# Side-chain edits in a minibinder against an Alkaliphilus DUF3189 family protein

The binder covers a largely hydrophobic helix of the target, a DUF3189 family protein from Alkaliphilus, along with the loops and strand residues beside it. The binder is a 77-residue miniprotein that presents a helix, strands and loops to this surface. All structures and binding outcomes here are predictions, with no experimental measurement behind them.

Target sequence: MKYIYVFKKNDYAALLAAYIHLKMDYKHIKTKAIEPMKLFFMGIDHKLNEVYIIKSSCKIKILINILNGLATIFNHSIIIINLSKYDSFFYRINKKELNRSINKRMLEWRL

Starting binder: MKKKKRFNLTLINFKSRLKASMSDKEVERFVKRALKKLKKFGKDFGIDIDRVSFKRSDDESEIELQIDFYYDDDDDD

Here is the predicted structure of the unmutated complex.
Amino acid sequence: MKYIYVFKKNDYAALLAAYIHLKMDYKHIKTKAIEPMKLFFMGIDHKLNEVYIIKSSCKIKILINILNGLATIFNHSIIIINLSKYDSFFYRINKKELNRSINKRMLEWRL
Amino acid sequence: MKKKKRFNLTLINFKSRLKASMSDKEVERFVKRALKKLKKFGKDFGIDIDRVSFKRSDDESEIELQIDFYYDDDDDD
């Protein structure tokens, strides 16, 4: 299975989601500017799923459509996680609420 | 407005069957088939797939797919 976290503005949220998914220590995430339109491999989880992030410079709906098309063409099982909710100014400045929201979603997905 | 915006999408190891052990000819054949399918798929959402290409990493352990596409940004969400 390939998990792909897509976002436009909140690089920290994408890194946080990937770190939580991979059960990595996220206390000291250094937010580095992420190159858009490039799929970054973040690691393999304990169930041997691949975890990726991608920053979109196009409409995120278009990126998701392209990724789903590629999965169909290549017969991949993918799960796309849209993190655009966290692009809002509220979540970009309020990391406590961001952490709470992402952790809650990860629990709901049993990751 | 009706300006087309162009993008390049870069994918690393997205398809497990696109192995670094494949020859350049095998990869090119795969990419050519993928381009055909992706162009057909893209017409359904109003995107134009211009080119699909590949690049090997410096240590040849990975193959990168590169997809050039464009669309009219009418913003009709």

At the start, the binder's first strand pairs with the backbone of target M37 and L39, and the following loop sets F14 among target K2, L39, F74, H76 and I78. The binder helix lies along target N65 to F74, while binder F69 and Y71 cover the region around target C58 and K59.

Each design applies several edits to the working design, the best so far and initially the starting binder. Edited residues always belong to the binder.

## N13->D + F30->A + F45->Q + L65->P

Engineered into the starting binder, N13->D + F30->A + F45->Q + L65->P is predicted to loosen binding greatly. The variant cannot be placed reliably on the target. Beforehand, binder F30 and L65 touch target F74, binder F45 touches target N65, and the N13 backbone bonds to target Y52. Alanine removes a ring, and proline probably disrupts the strand holding position 65. The edits are dropped.

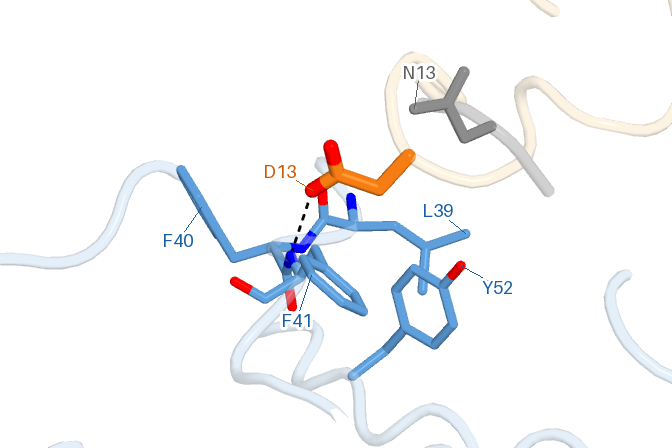
N13->D near target L39, F40, F41 and Y52, with the old side chain gray, the new one orange and the target's residues blue. Dashes in these pictures mark polar contacts in a single prediction; a bond that most other predictions lack is treated as absent in the text.

## L65->F + F69->Y + Y71->R

As far as predicted binding goes, L65->F + F69->Y + Y71->R is strongly detrimental. Again no dependable complex emerges. The original F69 lies against target M37, C58 and I66, a nonpolar site that may not accommodate a hydroxyl. Arginine at 71 would bring positive charge beside target K59. These explanations remain tentative, and the starting binder stays.

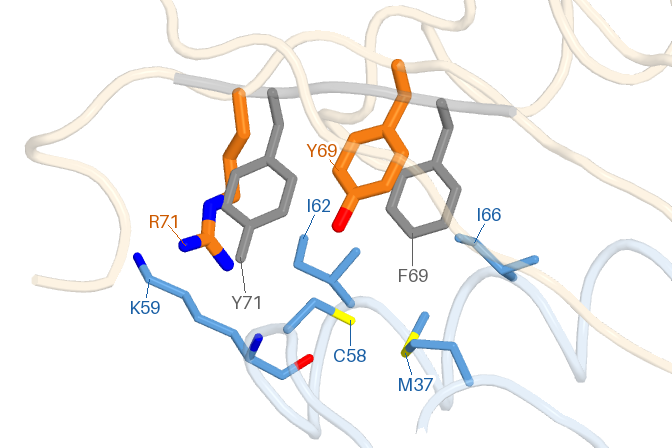
Y71->R and F69->Y, laid onto the earlier design's pose, with target M37, C58, K59, I62 and I66.

## F7->Y + F14->Y + F41->Y

Under F7->Y + F14->Y + F41->Y, predicted affinity goes up sharply. Binder Y7 keeps its contacts with target S57 and C58. Y14 leaves target I78, reaches Y52 and hydrogen-bonds to H76. Y41 stays on target G69 and bonds to the backbone of N65. Binder I12 also gains backbone pairing with target L39. Tyrosine plausibly suits these sites by adding polar bonds while keeping the ring, though no edit is isolated. This becomes the working design.

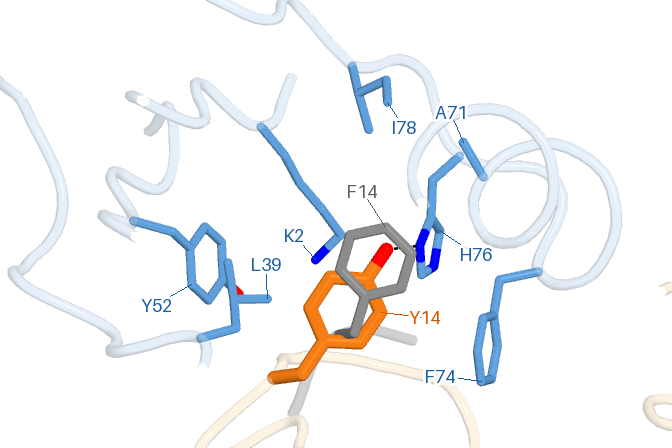
F14->Y among target K2, L39, Y52, F74, H76 and I78.

## N8->R + K15->L + S16->P + F45->Y

Consider N8->R + K15->L + S16->P + F45->Y. Relative to the working design, predicted affinity is raised. The binder loop rearranges: position 15 gives up backbone bonds to target K2 and Y52, and its leucine replaces S16 against target F74. Binder Y14 leaves F74 but gains target I4 and a backbone bond to K2. R8 and Y45 make much the same contacts as their predecessors. Nonpolar cover for F74 and a loop stiffened by proline may explain the gain. All four edits carry forward.

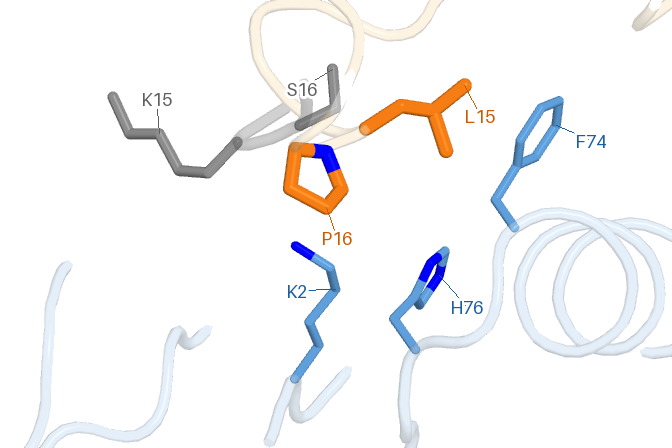
K15->L and S16->P near target K2, F74 and H76, with the old binder laid onto the new pose.

## L9->M + L15->E + D77->L

The complex bearing L9->M + L15->E + D77->L is predicted to be much looser than that of the working design. Methionine trades target L63 for I54, I66 and L67. E15 still touches target F74 and bonds to H76, while binder Y14 loses its own H76 bond. L77 has no lasting contact. A carboxylate replacing leucine against F74 may be costly, as may the repacking at position 9. None is kept.

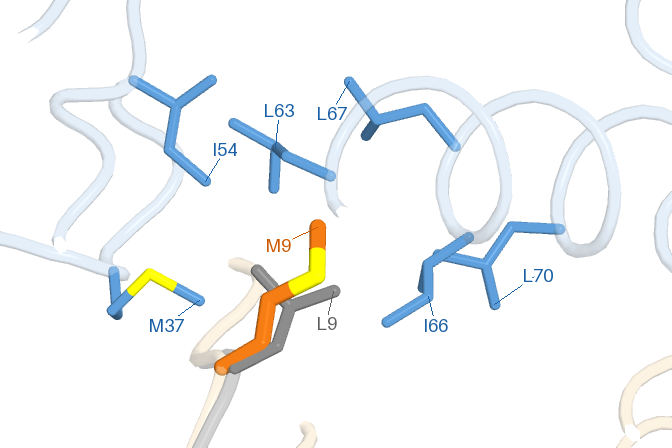
L9->M among target M37, I54, L63, I66, L67 and L70.

## L9->F + K37->V + Y41->R

Introduced into the working design, L9->F + K37->V + Y41->R loosens modelled binding substantially. F9 reaches widely, including target I54, I66 and L70, but the binder shifts. V37 only grazes target I73, and R41 moves to I73, abandoning the tyrosine's backbone bonds to target N65 and G69. The wider reach at position 9 apparently cannot offset these losses, and the edits are discarded.

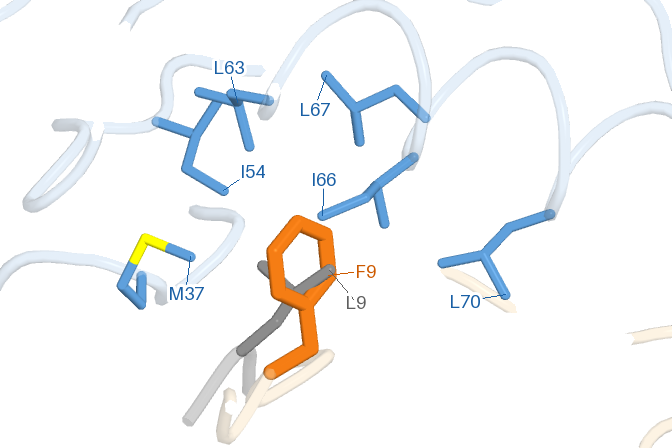
L9->F among target M37, I54, L63, I66, L67 and L70.

## R17->E + A34->M + D77->N

For predicted binding, R17->E + A34->M + D77->N is beneficial. Binder R17 has no stable partner, whereas E17 rests against target F74 and hydrogen-bonds to H76, taking over from binder Y14. M34 keeps the alanine's contact with F74 using a longer nonpolar chain, and N77 loses a marginal touch on target K59. Fuller enclosure of F74 is a plausible reason for the gain. This is the new working design.

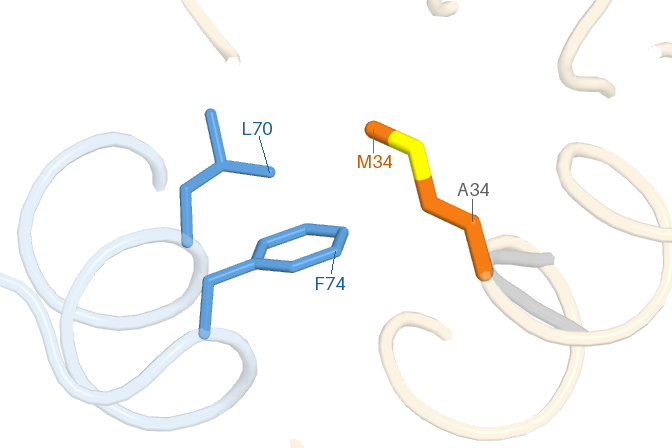
A34->M beside target L70 and F74.

## Y7->K + N13->D + K37->Q

With Y7->K + N13->D + K37->Q, computed affinity goes down. K7 hydrogen-bonds to target S57 but loses C58, while D13 and Q37 leave their contacts essentially unchanged. Target K59 loses its contacts with binder Y71 and its salt bridge with binder D76. A lysine near this already positive site may unsettle it. The working design stands.

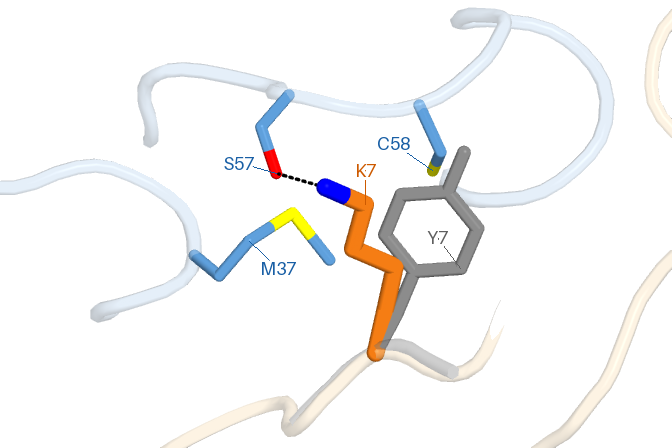
Y7->K near target M37, S57 and C58.

## T10->I + D44->K + E62->S

Consider T10->I + D44->K + E62->S. Predicted affinity is neither appreciably raised nor lowered. I10 retains the backbone bonds to target M37 and L39 and the contact with K38, as expected when a β-branched residue replaces another in a paired strand. Binder positions 44 and 62 stay clear of the target. The edits are not adopted.

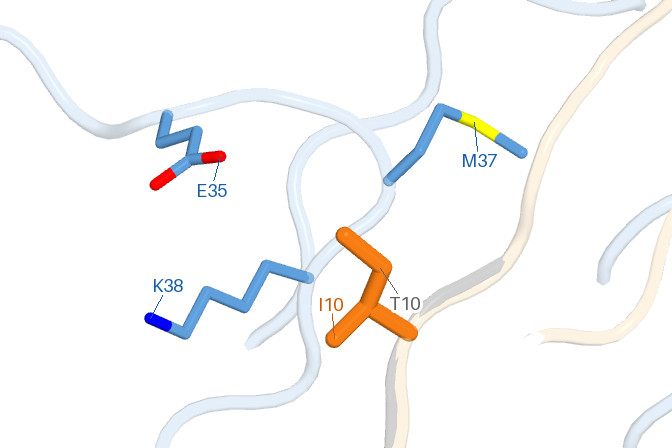
T10->I beside target E35, M37 and K38.

## Y7->M + L11->W + K37->H

The complex formed with Y7->M + L11->W + K37->H is likely far looser than with the working design. M7 leaves target S57 and C58 for M37, W11 remains on target L39, and H37 adds a bond to the backbone of target I73. The binder shifts, separating its L9 from target L63 and its Y14 from target K2 and I4. The bulky tryptophan may be responsible, but it is not tested alone. The set is dropped.

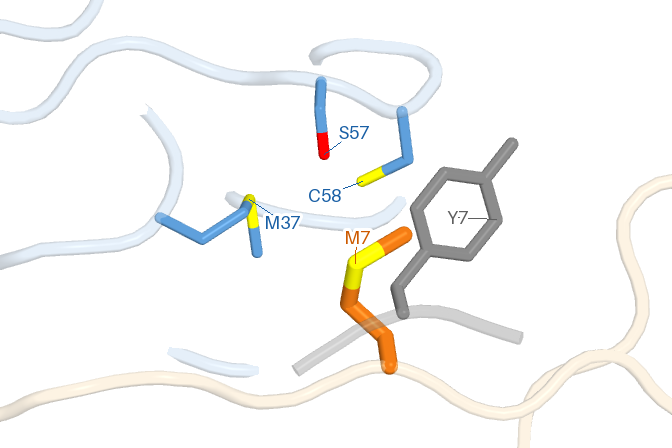
Y7->M near target M37, S57 and C58.

## I12->K + E17->Y + Y71->E + D76->Q

Built into the working design, I12->K + E17->Y + Y71->E + D76->Q is predicted to weaken binding markedly. K12 places a positive charge near target K38. Y17 keeps target F74 but loses the H76 bond, E71 loses target C58, and Q76 forfeits the salt bridge to target K59. Poorer charge matching probably contributes, and no edit is retained.

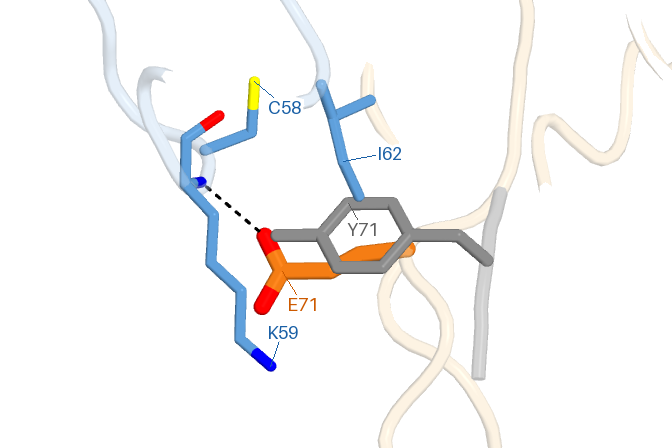
Y71->E beside target C58, K59 and I62.

## Y14->F + F30->R + I47->K

In the modelled complex, Y14->F + F30->R + I47->K is highly detrimental to binding. F14 reproduces the tyrosine's contacts. R30, however, no longer covers target F74, and K47 no longer covers target I62 and I66. Replacing these hydrophobic partners with charged chains is the likelier cause. The working design is unchanged.

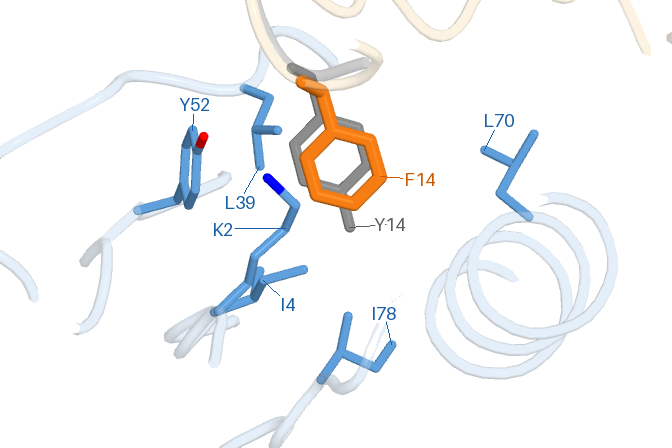
Y14->F among target K2, I4, L39, Y52, L70 and I78.

## E17->D + F30->R + L38->R + F69->R

Under E17->D + F30->R + L38->R + F69->R, predicted affinity falls steeply. No reliable binding position is found. The arginines replace side chains covering target F74, L70, I73, I62 and I66, where charge would probably be buried without a partner. Aspartate also shortens the chain that reaches target H76. All four are discarded.

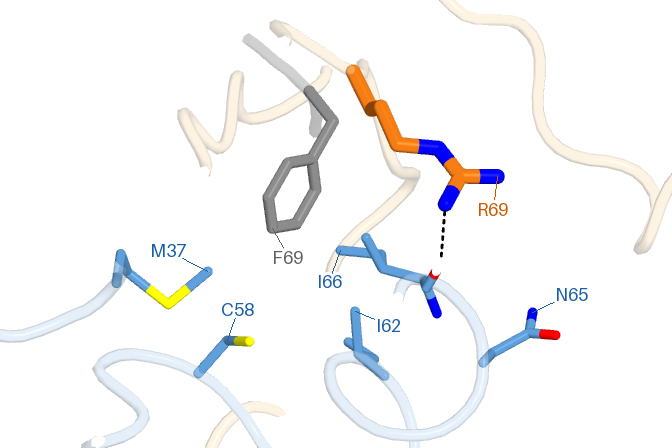
F69->R with target M37, C58, I62, N65 and I66.

## Y14->F + P16->F + K37->Y + Y45->W

Consider Y14->F + P16->F + K37->Y + Y45->W. Computed affinity is lowered relative to the working design. F14, F16 and Y37 keep their predecessors' partners. W45 spreads from target N65 to I66, G69 and I73, but binder L38 loses target L70 and I73, and binder Y41 loses its bond to target G69. The larger rings may crowd their neighbours off the target helix. They are not kept.

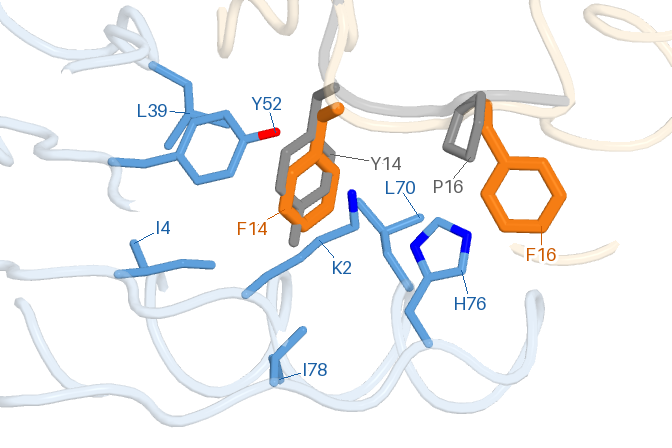
Y14->F and P16->F with target K2, I4, L39, Y52 and H76.

## R6->Y + L35->H + D44->K

The complex bearing R6->Y + L35->H + D44->K is likely about as tight as that of the working design. None of these positions holds a contact with the target before or after. Binder Y41 trades its bond to target G69 for contact with N68 and T72, and the salt bridge from binder D76 to target K59 lapses, with little net effect. The working design stays.

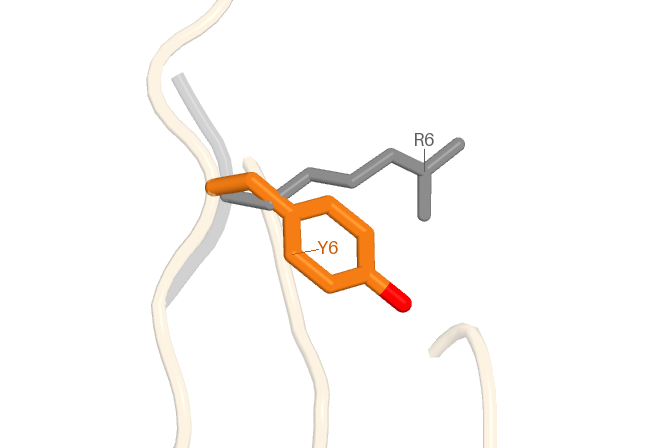
R6->Y, with no target residue close enough to be drawn.

## L9->I + F69->M + D73->E

Engineered into the working design, L9->I + F69->M + D73->E loosens predicted binding. I9 moves from target L63 to I66. M69 keeps target I66 but loses M37, C58 and I62, while E73 touches I62. The binder shifts, and its E17 leaves target F74. The changed shapes at 9 and 69 probably seat it less well, and the edits are dropped.

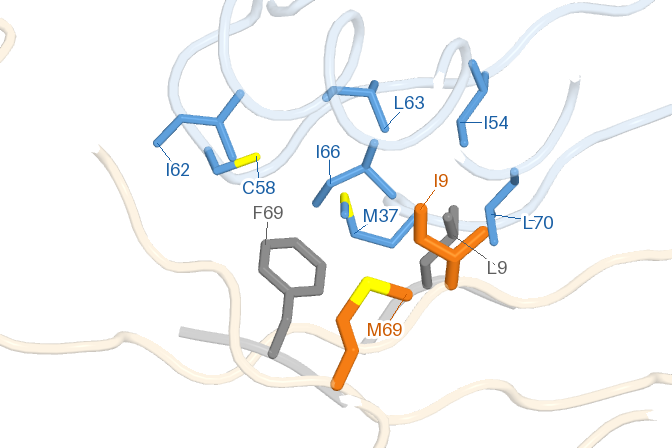
L9->I and F69->M among target M37, C58, I62, L63 and I66.

## P16->A + E17->I + K37->L

As far as computed binding goes, P16->A + E17->I + K37->L is very unfavorable. L37 retains target I73, but A16 and I17 disengage, giving up their hold on target H76 and F74. Binder Y14 also loses target I4 and its backbone bond to K2. This suggests that P16 and E17 help position the whole loop, and both stay in the working design.

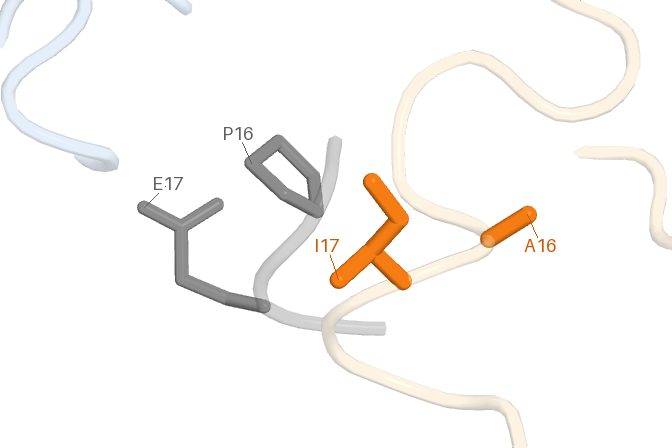
E17->I and P16->A, with the old binder laid onto the new pose and no target residue close enough to be drawn.

## Y14->K + E17->R + Y41->R + D76->H

Under Y14->K + E17->R + Y41->R + D76->H, expected affinity drops considerably. K14 leaves target K2, I4, L39 and Y52 for target F41, and R17 and H76 on the binder lose their partners. As in the earlier Y41->R design, R41 moves to target I73 and the binder shifts. Added positive charge probably suits a surface edged with lysines poorly. The edits are not kept.

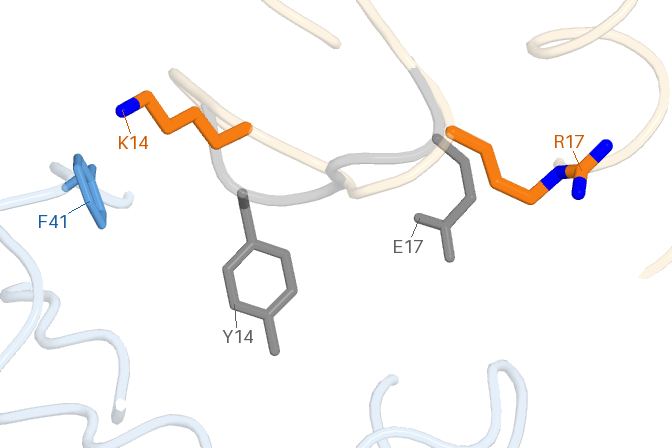
Y14->K and E17->R with target F41, the old binder laid onto the new pose.

## The final design

The best design is the one completed by R17->E + A34->M + D77->N. It also carries F7->Y + F14->Y + F41->Y and N8->R + K15->L + S16->P + F45->Y. It is predicted to bind far better than the start, with a confidently modelled interface.

Final binder: MKKKKRYRLTLINYLPELKASMSDKEVERFVKRMLKKLKKYGKDYGIDIDRVSFKRSDDESEIELQIDFYYDDDDDN

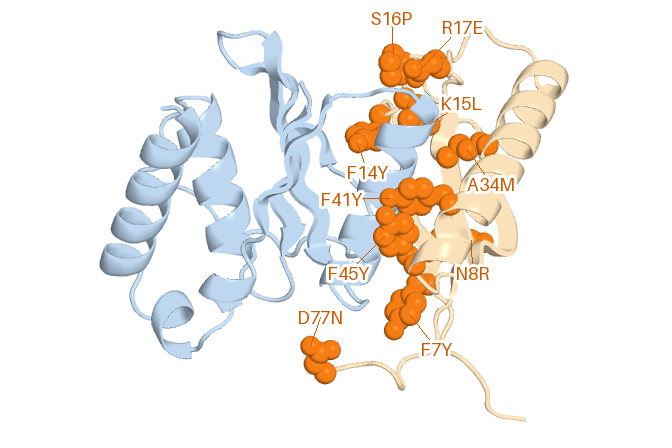
The whole final complex, with the target pale blue, the binder pale orange and side chains that differ from the start as orange spheres.

## What the target wants from a binder

The predictions favor hydrophobic cover along the target helix, although grouped edits leave individual contributions uncertain. Binder L9, I47 and F69 cover target I62, L63 and I66; binder L38 and I67 cover target L70; and binder L15, F30 and M34 surround target F74. Tyrosines suit binder positions 7, 41, 45 and 71, along target S57 to G69.

At the edges, the predictions favor backbone pairing from binder position 10, either threonine or isoleucine, to target M37 and L39. They also favor an aromatic ring at 14, proline at 16 and glutamate at 17 facing target H76. An acid near target K59 fits, though its salt bridge appears dispensable, and binder positions 6, 35, 44 and 62 appear tolerant.

The predictions disfavor charge in place of the hydrophobic contacts, positive side chains near target K38 and K59, arginine at binder 41, proline at binder 65 and replacement of binder L9. Larger side chains that reach more of the target are not favored when established contacts are lost alongside them.